Scientist: The target is a heavy-metal-associated domain-containing protein from Eubacteriales, and the binder is a 76-residue minibinder.
Target sequence: MQKKFKIEVDCANCAAKIETAIKALPGVKNASVSFMAQKLLLEADDDKFDAVLKDAVKTAKKVEPDFEIEL
Starting binder sequence: SPEDELELQQLLKQILKTYEEALKNGDAEPFLEALDRFEEAARRNPDLARELVEQFKEFVGDEYPELIRVLEDLLQ

The two are predicted to dock like this:
């Protein structure tokens, strides 16, 4: 399953750091964070997607406390 | 250059925001102003601008196909 989410991220370096951190999480098949498009793309197995998404959001907020996502 | 890339990324972010606002309120002037700034910055590094628009299209092209056509026309 692959989904795109609207996010708020304030700088391009912040987006890059978040992307790197999400890619390292277990269960992530693909992840991209675009500063210019203000989007998160996340791919994971269907049966694990919701759990992987929760981990990705927690990780993004640890890297950047101002990170916001529309679920 | 890293400075050119950051400038183009910031302008594409602004283009997206002002495009969405124009769809909501009908005021396209901020969008057209952001497009003019993007076109000018893109002249300094046209290959990088095309690369960034291709990346941008992957994220928003399904949602805003007309916006992508406008950006591609600016870059030829």
């Amino acid at each position: 399953m692959q989904k795109k989410f609207k996010i708020e991220v304030d700088c391009a370096n912040c987006a890059a750091k978040i992307e790197t951190a999400i890619k390292a999480l277990p269960g992530v098949k693909n992840a991209s964070v675009s500063f210019m498009a203000q989007k998160l793309l996340l791919e994971a197995d269907d049966d694990k997607f919701d759990a992987v998404l929760k981990d990705a959001v927690k990780t993004a907020k640890k890297v950047e406390p101002d990170f916001e996502i529309e679920l | 250059s890293p400075e050119d890339e950051l400038e183009l990324q910031q302008l594409l972010k602004q283009i997206l925001k002002t495009y969405e606002e124009a769809l909501k309120n009908g005021d396209a002037e901020p969008f057209l102003e952001a497009l003019d700034r993007f076109e000018e910055a893109a002249r300094r590094n046209p290959d990088l601008a095309r690369e960034l628009v291709e990346q941008f299209k992957e994220f928003v092209g399904d949602e805003y196909p007309e916006l992508i056509r406008v950006l591609e026309d600016l870059l030829q």
Every structure and every effect on binding discussed here is the output of a prediction model; none of it was measured in a laboratory.

Scientist: Take F59E first, in the binder's helix 3. Does this variant outperform the working design, which is the starting sequence, at binding?

Colleague: No, it is predicted to underperform by a wide margin. In the working design, F59 lies against the target's S32, S34, A37 and K39. With E59 the model no longer settles on a reliable placement, so no new contacts can be read. A likely reason is that a charged carboxylate can't replace a greasy aromatic ring over this surface. F59 stays.

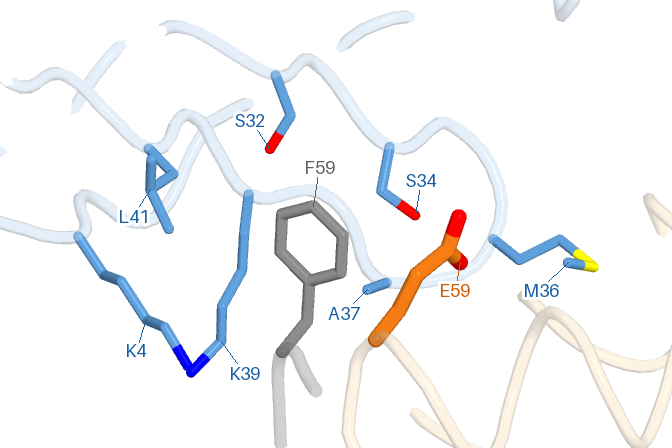
F59E in close-up, with the old side chain in gray, the new one in orange and the target's K4, S32, S34, M36, A37, K39 and L41 in blue. Throughout, dashed lines are the polar contacts of just the one model drawn; the text goes by what most predictions agree on, which may be fewer bonds.

Scientist: Next, two changes together: Q9K in helix 1 and Q55W in helix 3. Would this variant bind the target less well than the working design?

Colleague: Yes, far less well, by the model's estimate. Q9 rests on the target's F35 and M36, while Q55 only grazes M36. The variant has no dependable predicted pose, so the contacts of K9 and W55 are unknown. Nor can the loss be assigned to either change. Both are dropped.

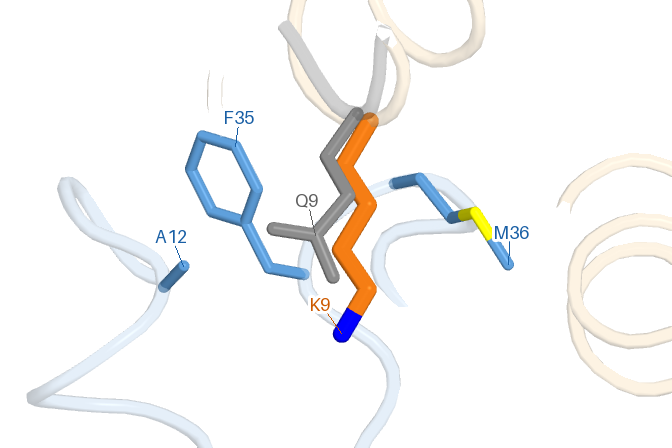
Q9K, with the variant laid onto the earlier design's pose, beside the target's A12, F35 and M36.

Scientist: Now L52I, in helix 3. Does binding rise?

Colleague: No, it is predicted to fall, plainly though not drastically. L52 sits on the target's M36, and I52 still does. The binder's V60 even picks up a contact with A37. The contact list therefore doesn't explain the drop. Isoleucine is as greasy as leucine but differently shaped, so a poorer fit is possible. L52 stays.

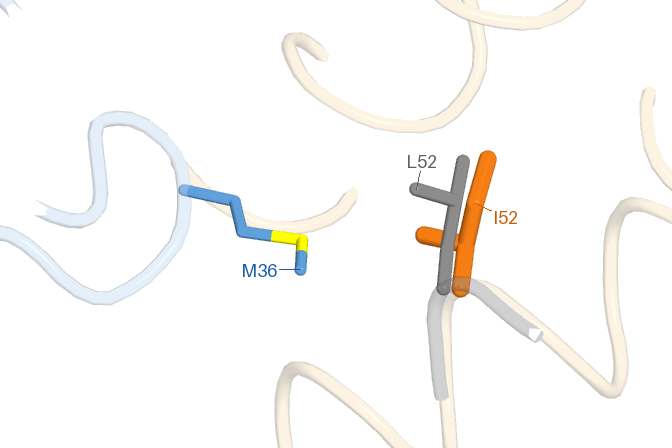
L52I in close-up against the target's M36.

Scientist: What about L16F, in helix 1? Is the binder improved by it?

Colleague: It appears not; predicted binding worsens greatly. L16 touches the target's A37 in the working design. For F16 the model gives no trustworthy placement, so its contacts can't be compared. Phenylalanine is also greasy, which makes its extra size the likelier problem. The working design keeps L16.

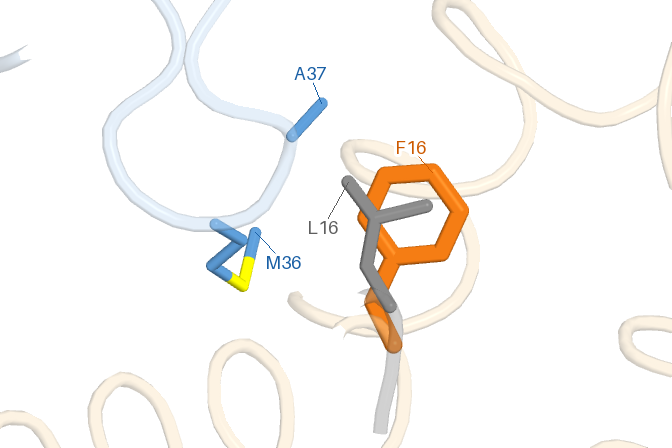
L16F in close-up, with the target's M36 and A37.

Scientist: The next variant pairs L52F with E63W, both in helix 3. Does it retain, exceed or fall short of the working design's binding?

Colleague: It is predicted to fall short, by a plain margin. F52 keeps the contact with the target's M36. At 63, a salt bridge with K39 gives way to tryptophan lying against K4 and K39. Q55 and V60 gain contacts too, yet the total is worse. Losing the negative charge opposite K39 may contribute, but the two changes came together and can't be separated. Neither is kept.

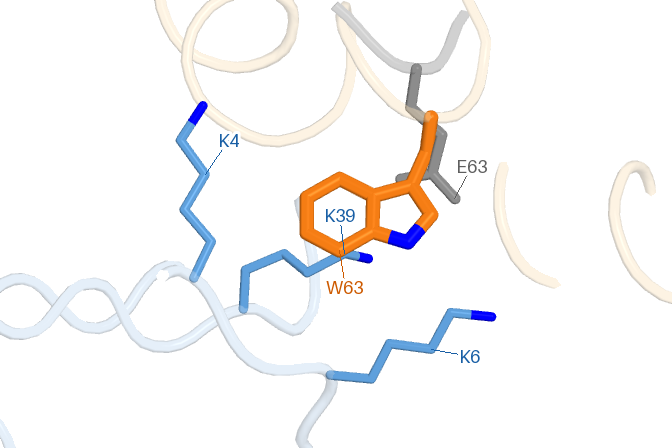
E63W in close-up, with the target's K4, K6 and K39.

Scientist: Where does Q10K, in helix 1, stand relative to the working design?

Colleague: Ahead of it, by a plain predicted margin. Q10 lies against the target's F35, and K10 does the same. Elsewhere, the binder's D62 loses its salt bridge with K4, which would not be expected to help. So the listed contacts don't account for the gain. One possibility is that lysine's long carbon chain suits the aromatic ring while its charge stays in water. Q10K joins the working design.

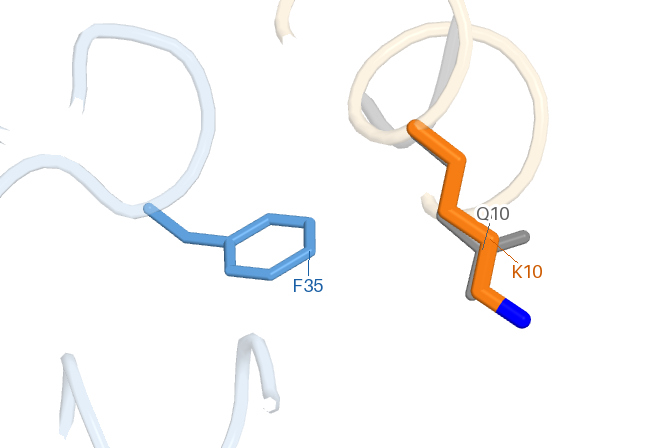
Q10K in close-up beside the target's F35.

Scientist: On that new background, consider L16S with E58T, in helices 1 and 3. Does the variant outperform the working design?

Colleague: No, it is predicted to underperform, plainly. S16 loses the steady contact that L16 had with the target's A37. T58 keeps the hydrogen bond to K4, which is made by the binder's backbone and so can survive a change of side chain. D62 also regains its salt bridge with K4. Serine's small, polar side chain is a plausible weak point, though the pairing leaves that unproven. Both changes are left out.

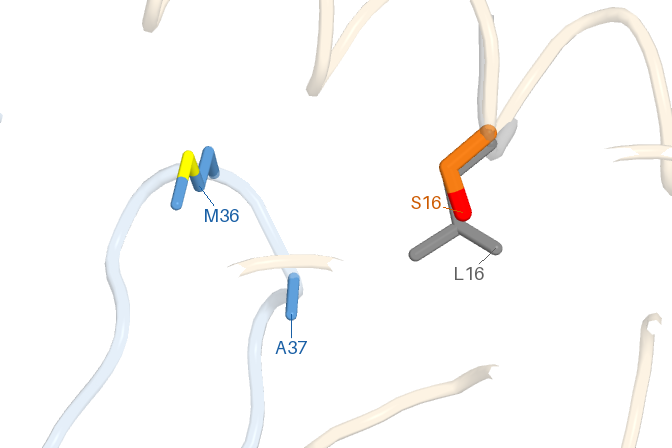
L16S in close-up, with the target's M36 and A37.

Scientist: Position 9 again, this time Q9L alone. Would it bind less well than the working design?

Colleague: Yes, far less well, according to the prediction. The puzzle is that L9 touches the same target residues as Q9, F35 and M36. What disappears is glutamine's polar amide, but the contacts don't show why that should cost so much. Q9 remains.

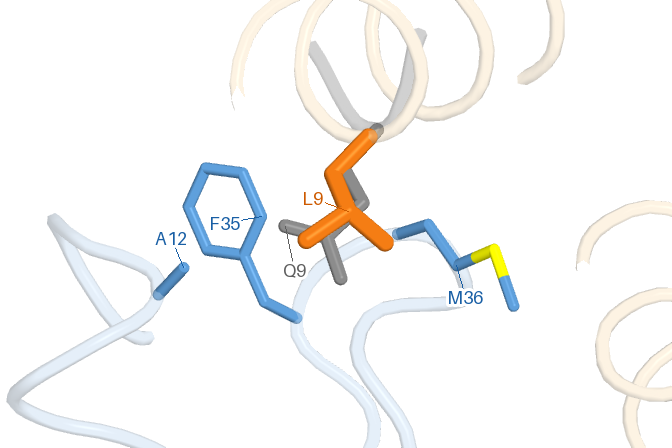
Q9L in close-up, with the target's A12, F35 and M36.

Scientist: And L52E, in helix 3? Does binding rise after it?

Colleague: No, the model has it falling, by a plain margin. L52 rests firmly on the target's M36, whereas E52 hardly meets it. A charged side chain is a poor substitute for a greasy one beside methionine, which probably explains the loss. L52 stays in the working design.

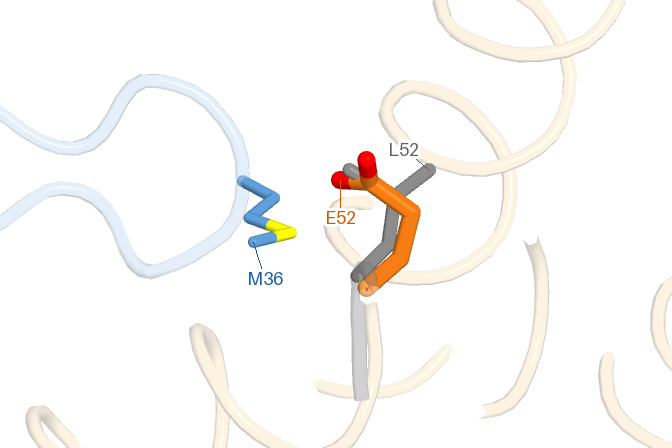
L52E in close-up against the target's M36.

Scientist: Another pair: E39R in helix 2 and Q55E in helix 3. Is the binder improved by them?

Colleague: It appears so, with a plain predicted gain. Position 39 has no steady contact with the target before or after. Position 55 goes from grazing the target's M36 to lying against it, perhaps through the carbon part of glutamate's side chain. That makes Q55E the visible difference at the interface, but E39R could act within the binder itself, so the credit stays shared. The working design now carries Q10K, E39R and Q55E.

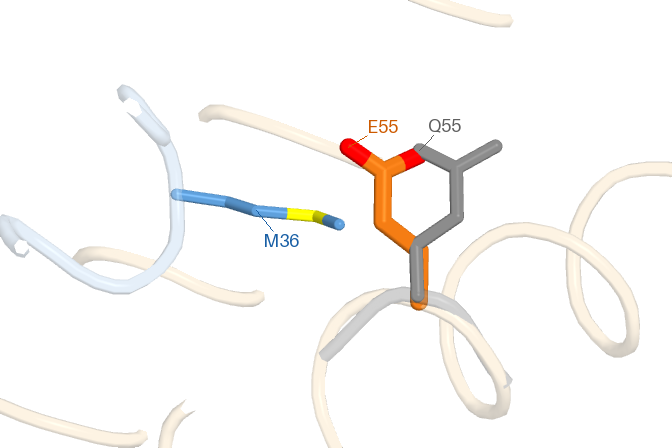
Q55E in close-up beside the target's M36.

Scientist: Try F56W, in helix 3. Does it retain, exceed or fall short of the working design's binding?

Colleague: It is expected to fall short, plainly. F56 covers the target's M36 and A37. W56 still covers both, and its side chain adds a hydrogen bond to M36's backbone. On contacts alone that looks like a gain, so they don't explain the result. The larger ring may simply fit less comfortably there. F56 is retained.

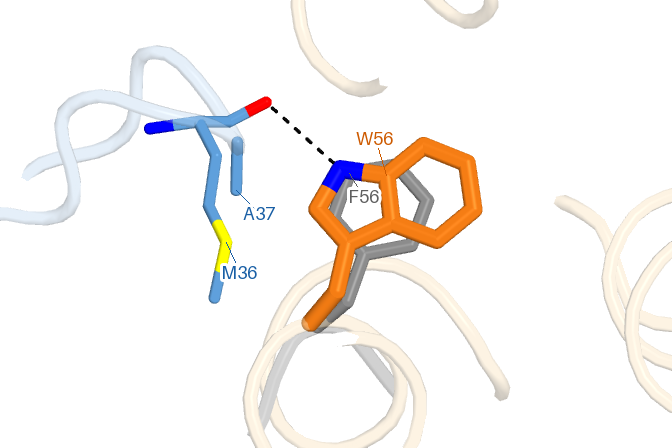
F56W in close-up, with the target's M36 and A37.

Scientist: L16F comes up again, now on the updated background. Where does it stand relative to the working design?

Colleague: Far behind it, in the model's ranking. This time the pose is readable: F16 touches the target's A37, as L16 does, and the binder's F59 gains a backbone hydrogen bond to K4. Even so, the variant loses heavily. Since the contact with A37 is kept, the added bulk at 16 is again the suspect. L16 stays.

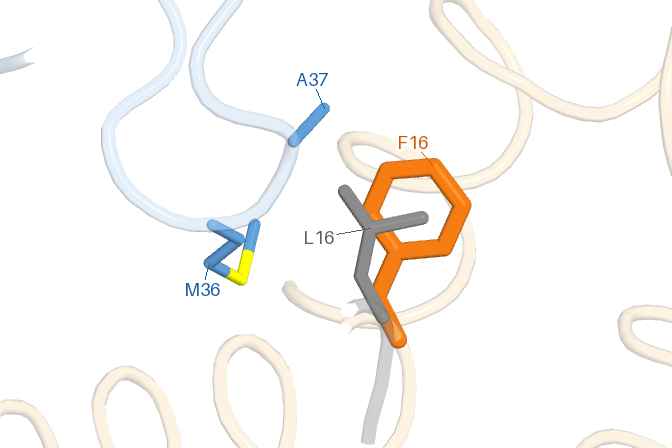
L16F in close-up on the updated background, with the target's M36 and A37.

Scientist: Then Q9S together with L16A, both in helix 1. Does that variant outperform the working design?

Colleague: No, it is predicted to underperform by a wide margin. S9 only skims the target's F35 and M36, and A16 has no steady contact at all where L16 met A37. Both new side chains are shorter, so the likely cause is lost contact area, though the share owed to each is unknown. Neither goes forward.

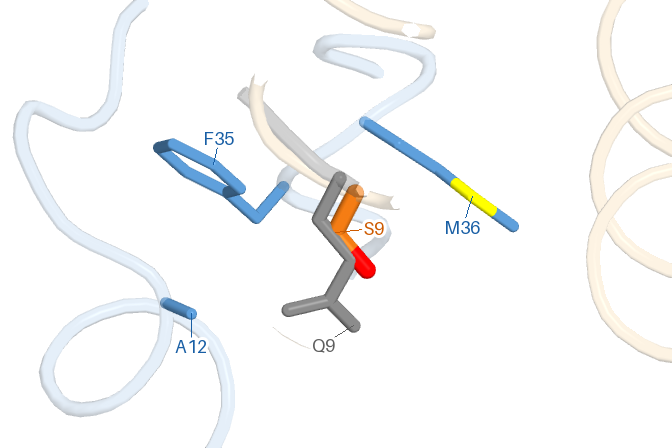
Q9S in close-up, with the target's A12, F35 and M36.

Scientist: Back to position 59 with F59W. Would this variant bind less well than the working design?

Colleague: No, it is predicted to bind far better. W59 keeps all of F59's neighbors on the target, S32, S34, A37 and K39, and reaches K4 and L41 as well. The binder's backbone at 59 also forms a hydrogen bond to K4. The larger aromatic surface probably covers more of this patch, including the carbon chains of the two lysines. F59W joins the working design.

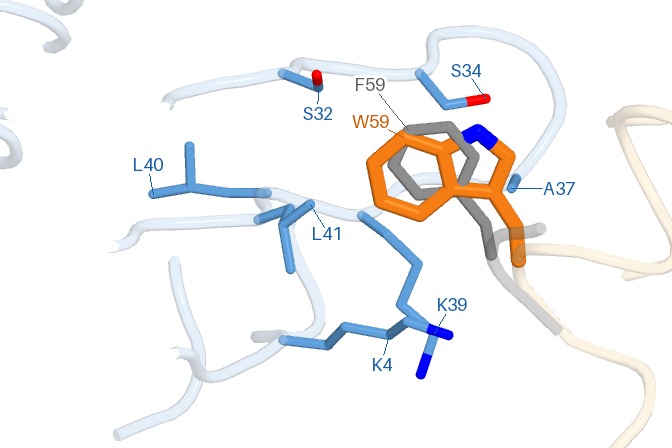
F59W in close-up, with the target's K4, S32, S34, A37, K39, L40 and L41.

Scientist: What of D62E, also in helix 3? Does binding rise?

Colleague: No, it is predicted to stay flat. In the current working design D62 has no steady contact with the target, and E62 has none either. The two side chains carry the same charge and differ only slightly in length, so a neutral result is unsurprising. D62 is kept.

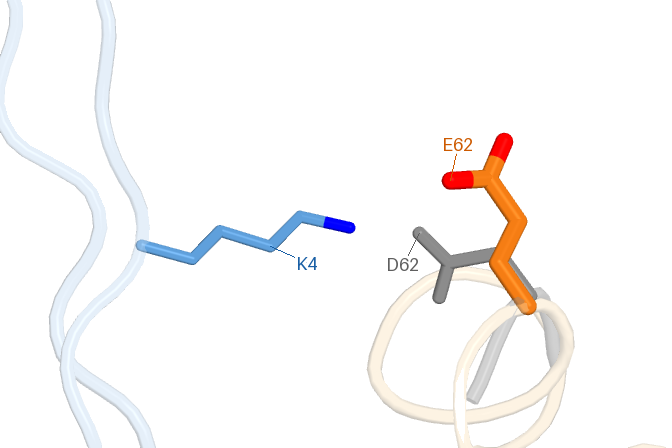
D62E in close-up, with the target's K4.

Scientist: Consider L12Y, in helix 1. Is the binder improved by it?

Colleague: It appears not; predicted binding worsens greatly. Y12 still meets the target's M36, as L12 does, but the neighboring K13 loses its own contact with M36. Tyrosine is bulkier and more polar than leucine, and may be crowding K13 aside. The working design keeps L12.

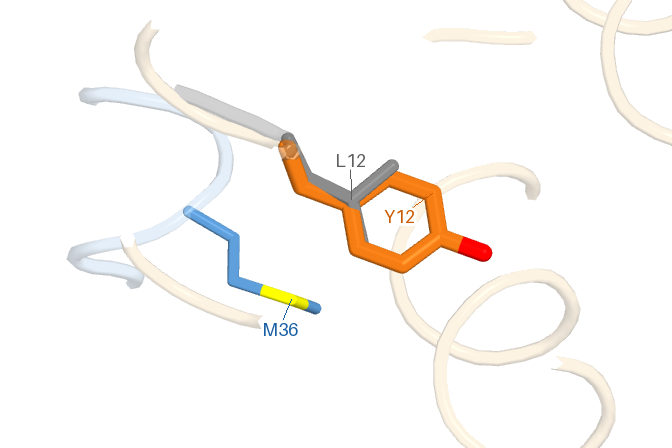
L12Y in close-up against the target's M36.

Scientist: And K13I, one position along? Does it retain, exceed or fall short of the working design's binding?

Colleague: It falls far short, by prediction. I13 reaches the same target residues as K13: F35, M36 and Q38. The visible losses lie elsewhere in the binder, where L16 lets go of A37 and W59 of K4. Isoleucine lacks lysine's charge and length, which may matter here, but the contacts don't show how. K13 stays.

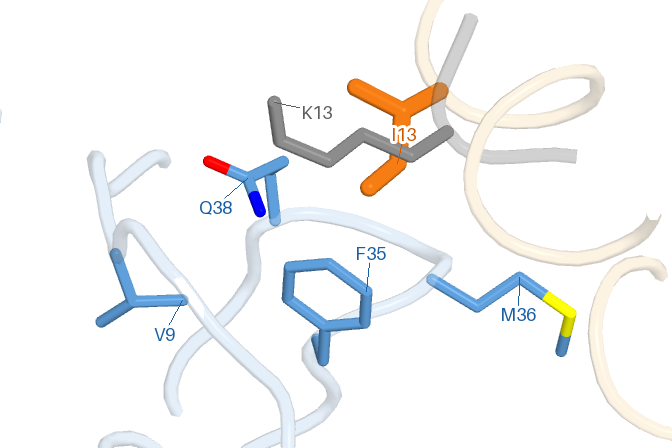
K13I in close-up, with the target's V9, F35, M36 and Q38.

Scientist: Now E63Q, in helix 3. Where does it stand relative to the working design?

Colleague: Far behind it, the model suggests. E63 forms a salt bridge with the target's K39; Q63 manages only a hydrogen bond to it. W59 also loses its contact with K4. Glutamine is close to glutamate in size but uncharged, so the missing negative charge is the likely cause. E63 is kept.

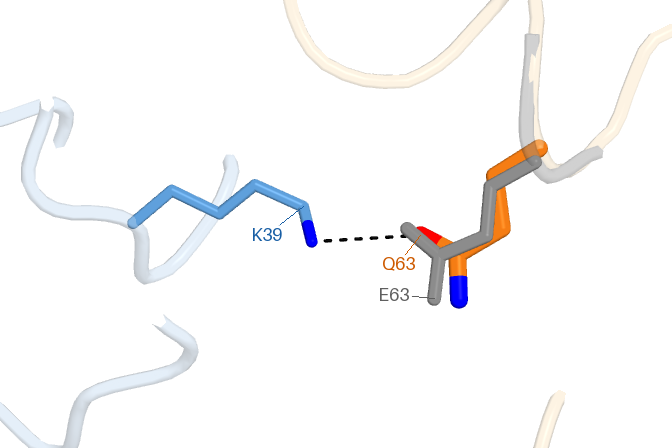
E63Q in close-up beside the target's K39.

Scientist: Which design is best overall?

Colleague: The one carrying Q10K, E39R, Q55E and F59W, which is predicted to bind far better than the starting sequence.
Best design sequence: SPEDELELQKLLKQILKTYEEALKNGDAEPFLEALDRFREAARRNPDLARELVEEFKEWVGDEYPELIRVLEDLLQ

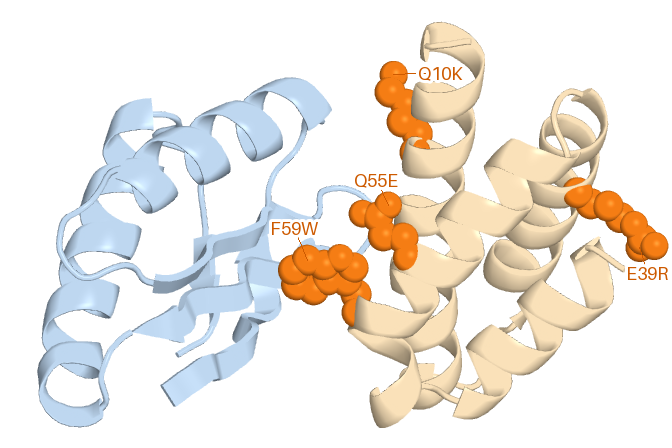
The whole final complex, with the target in pale blue, the binder in pale orange and the side chains that differ from the start as orange spheres.

Scientist: So what does this target want from a binder?

Colleague: The predictions favor two neighboring helices, 1 and 3, laid over the target's F35-M36-A37 loop and the strand residues beside it. Position 59 carries the most visible weight: it wants a broad aromatic, tryptophan over phenylalanine, and not a charge. Next to it, position 63 wants a negative charge facing K39.

Around M36 and A37, the predictions favor leucine at 12, 16 and 52 and phenylalanine at 56. More bulk at 12, 16 or 56 is predicted to hurt, and so is a charge at 52. Smaller residues at 16 also did poorly, though only alongside other changes.

Facing F35, lysine is favored at 10 and 13, and glutamine at 9, for reasons the contacts leave unclear. Glutamate at 55 looks useful beside M36, but it was only tested together with E39R. The salt bridge from the binder's E20 to the target's K6 was never varied, so its worth is open.

The main thing to avoid is judging a change by its contacts alone: Q9L and F56W kept theirs and were still predicted to bind worse.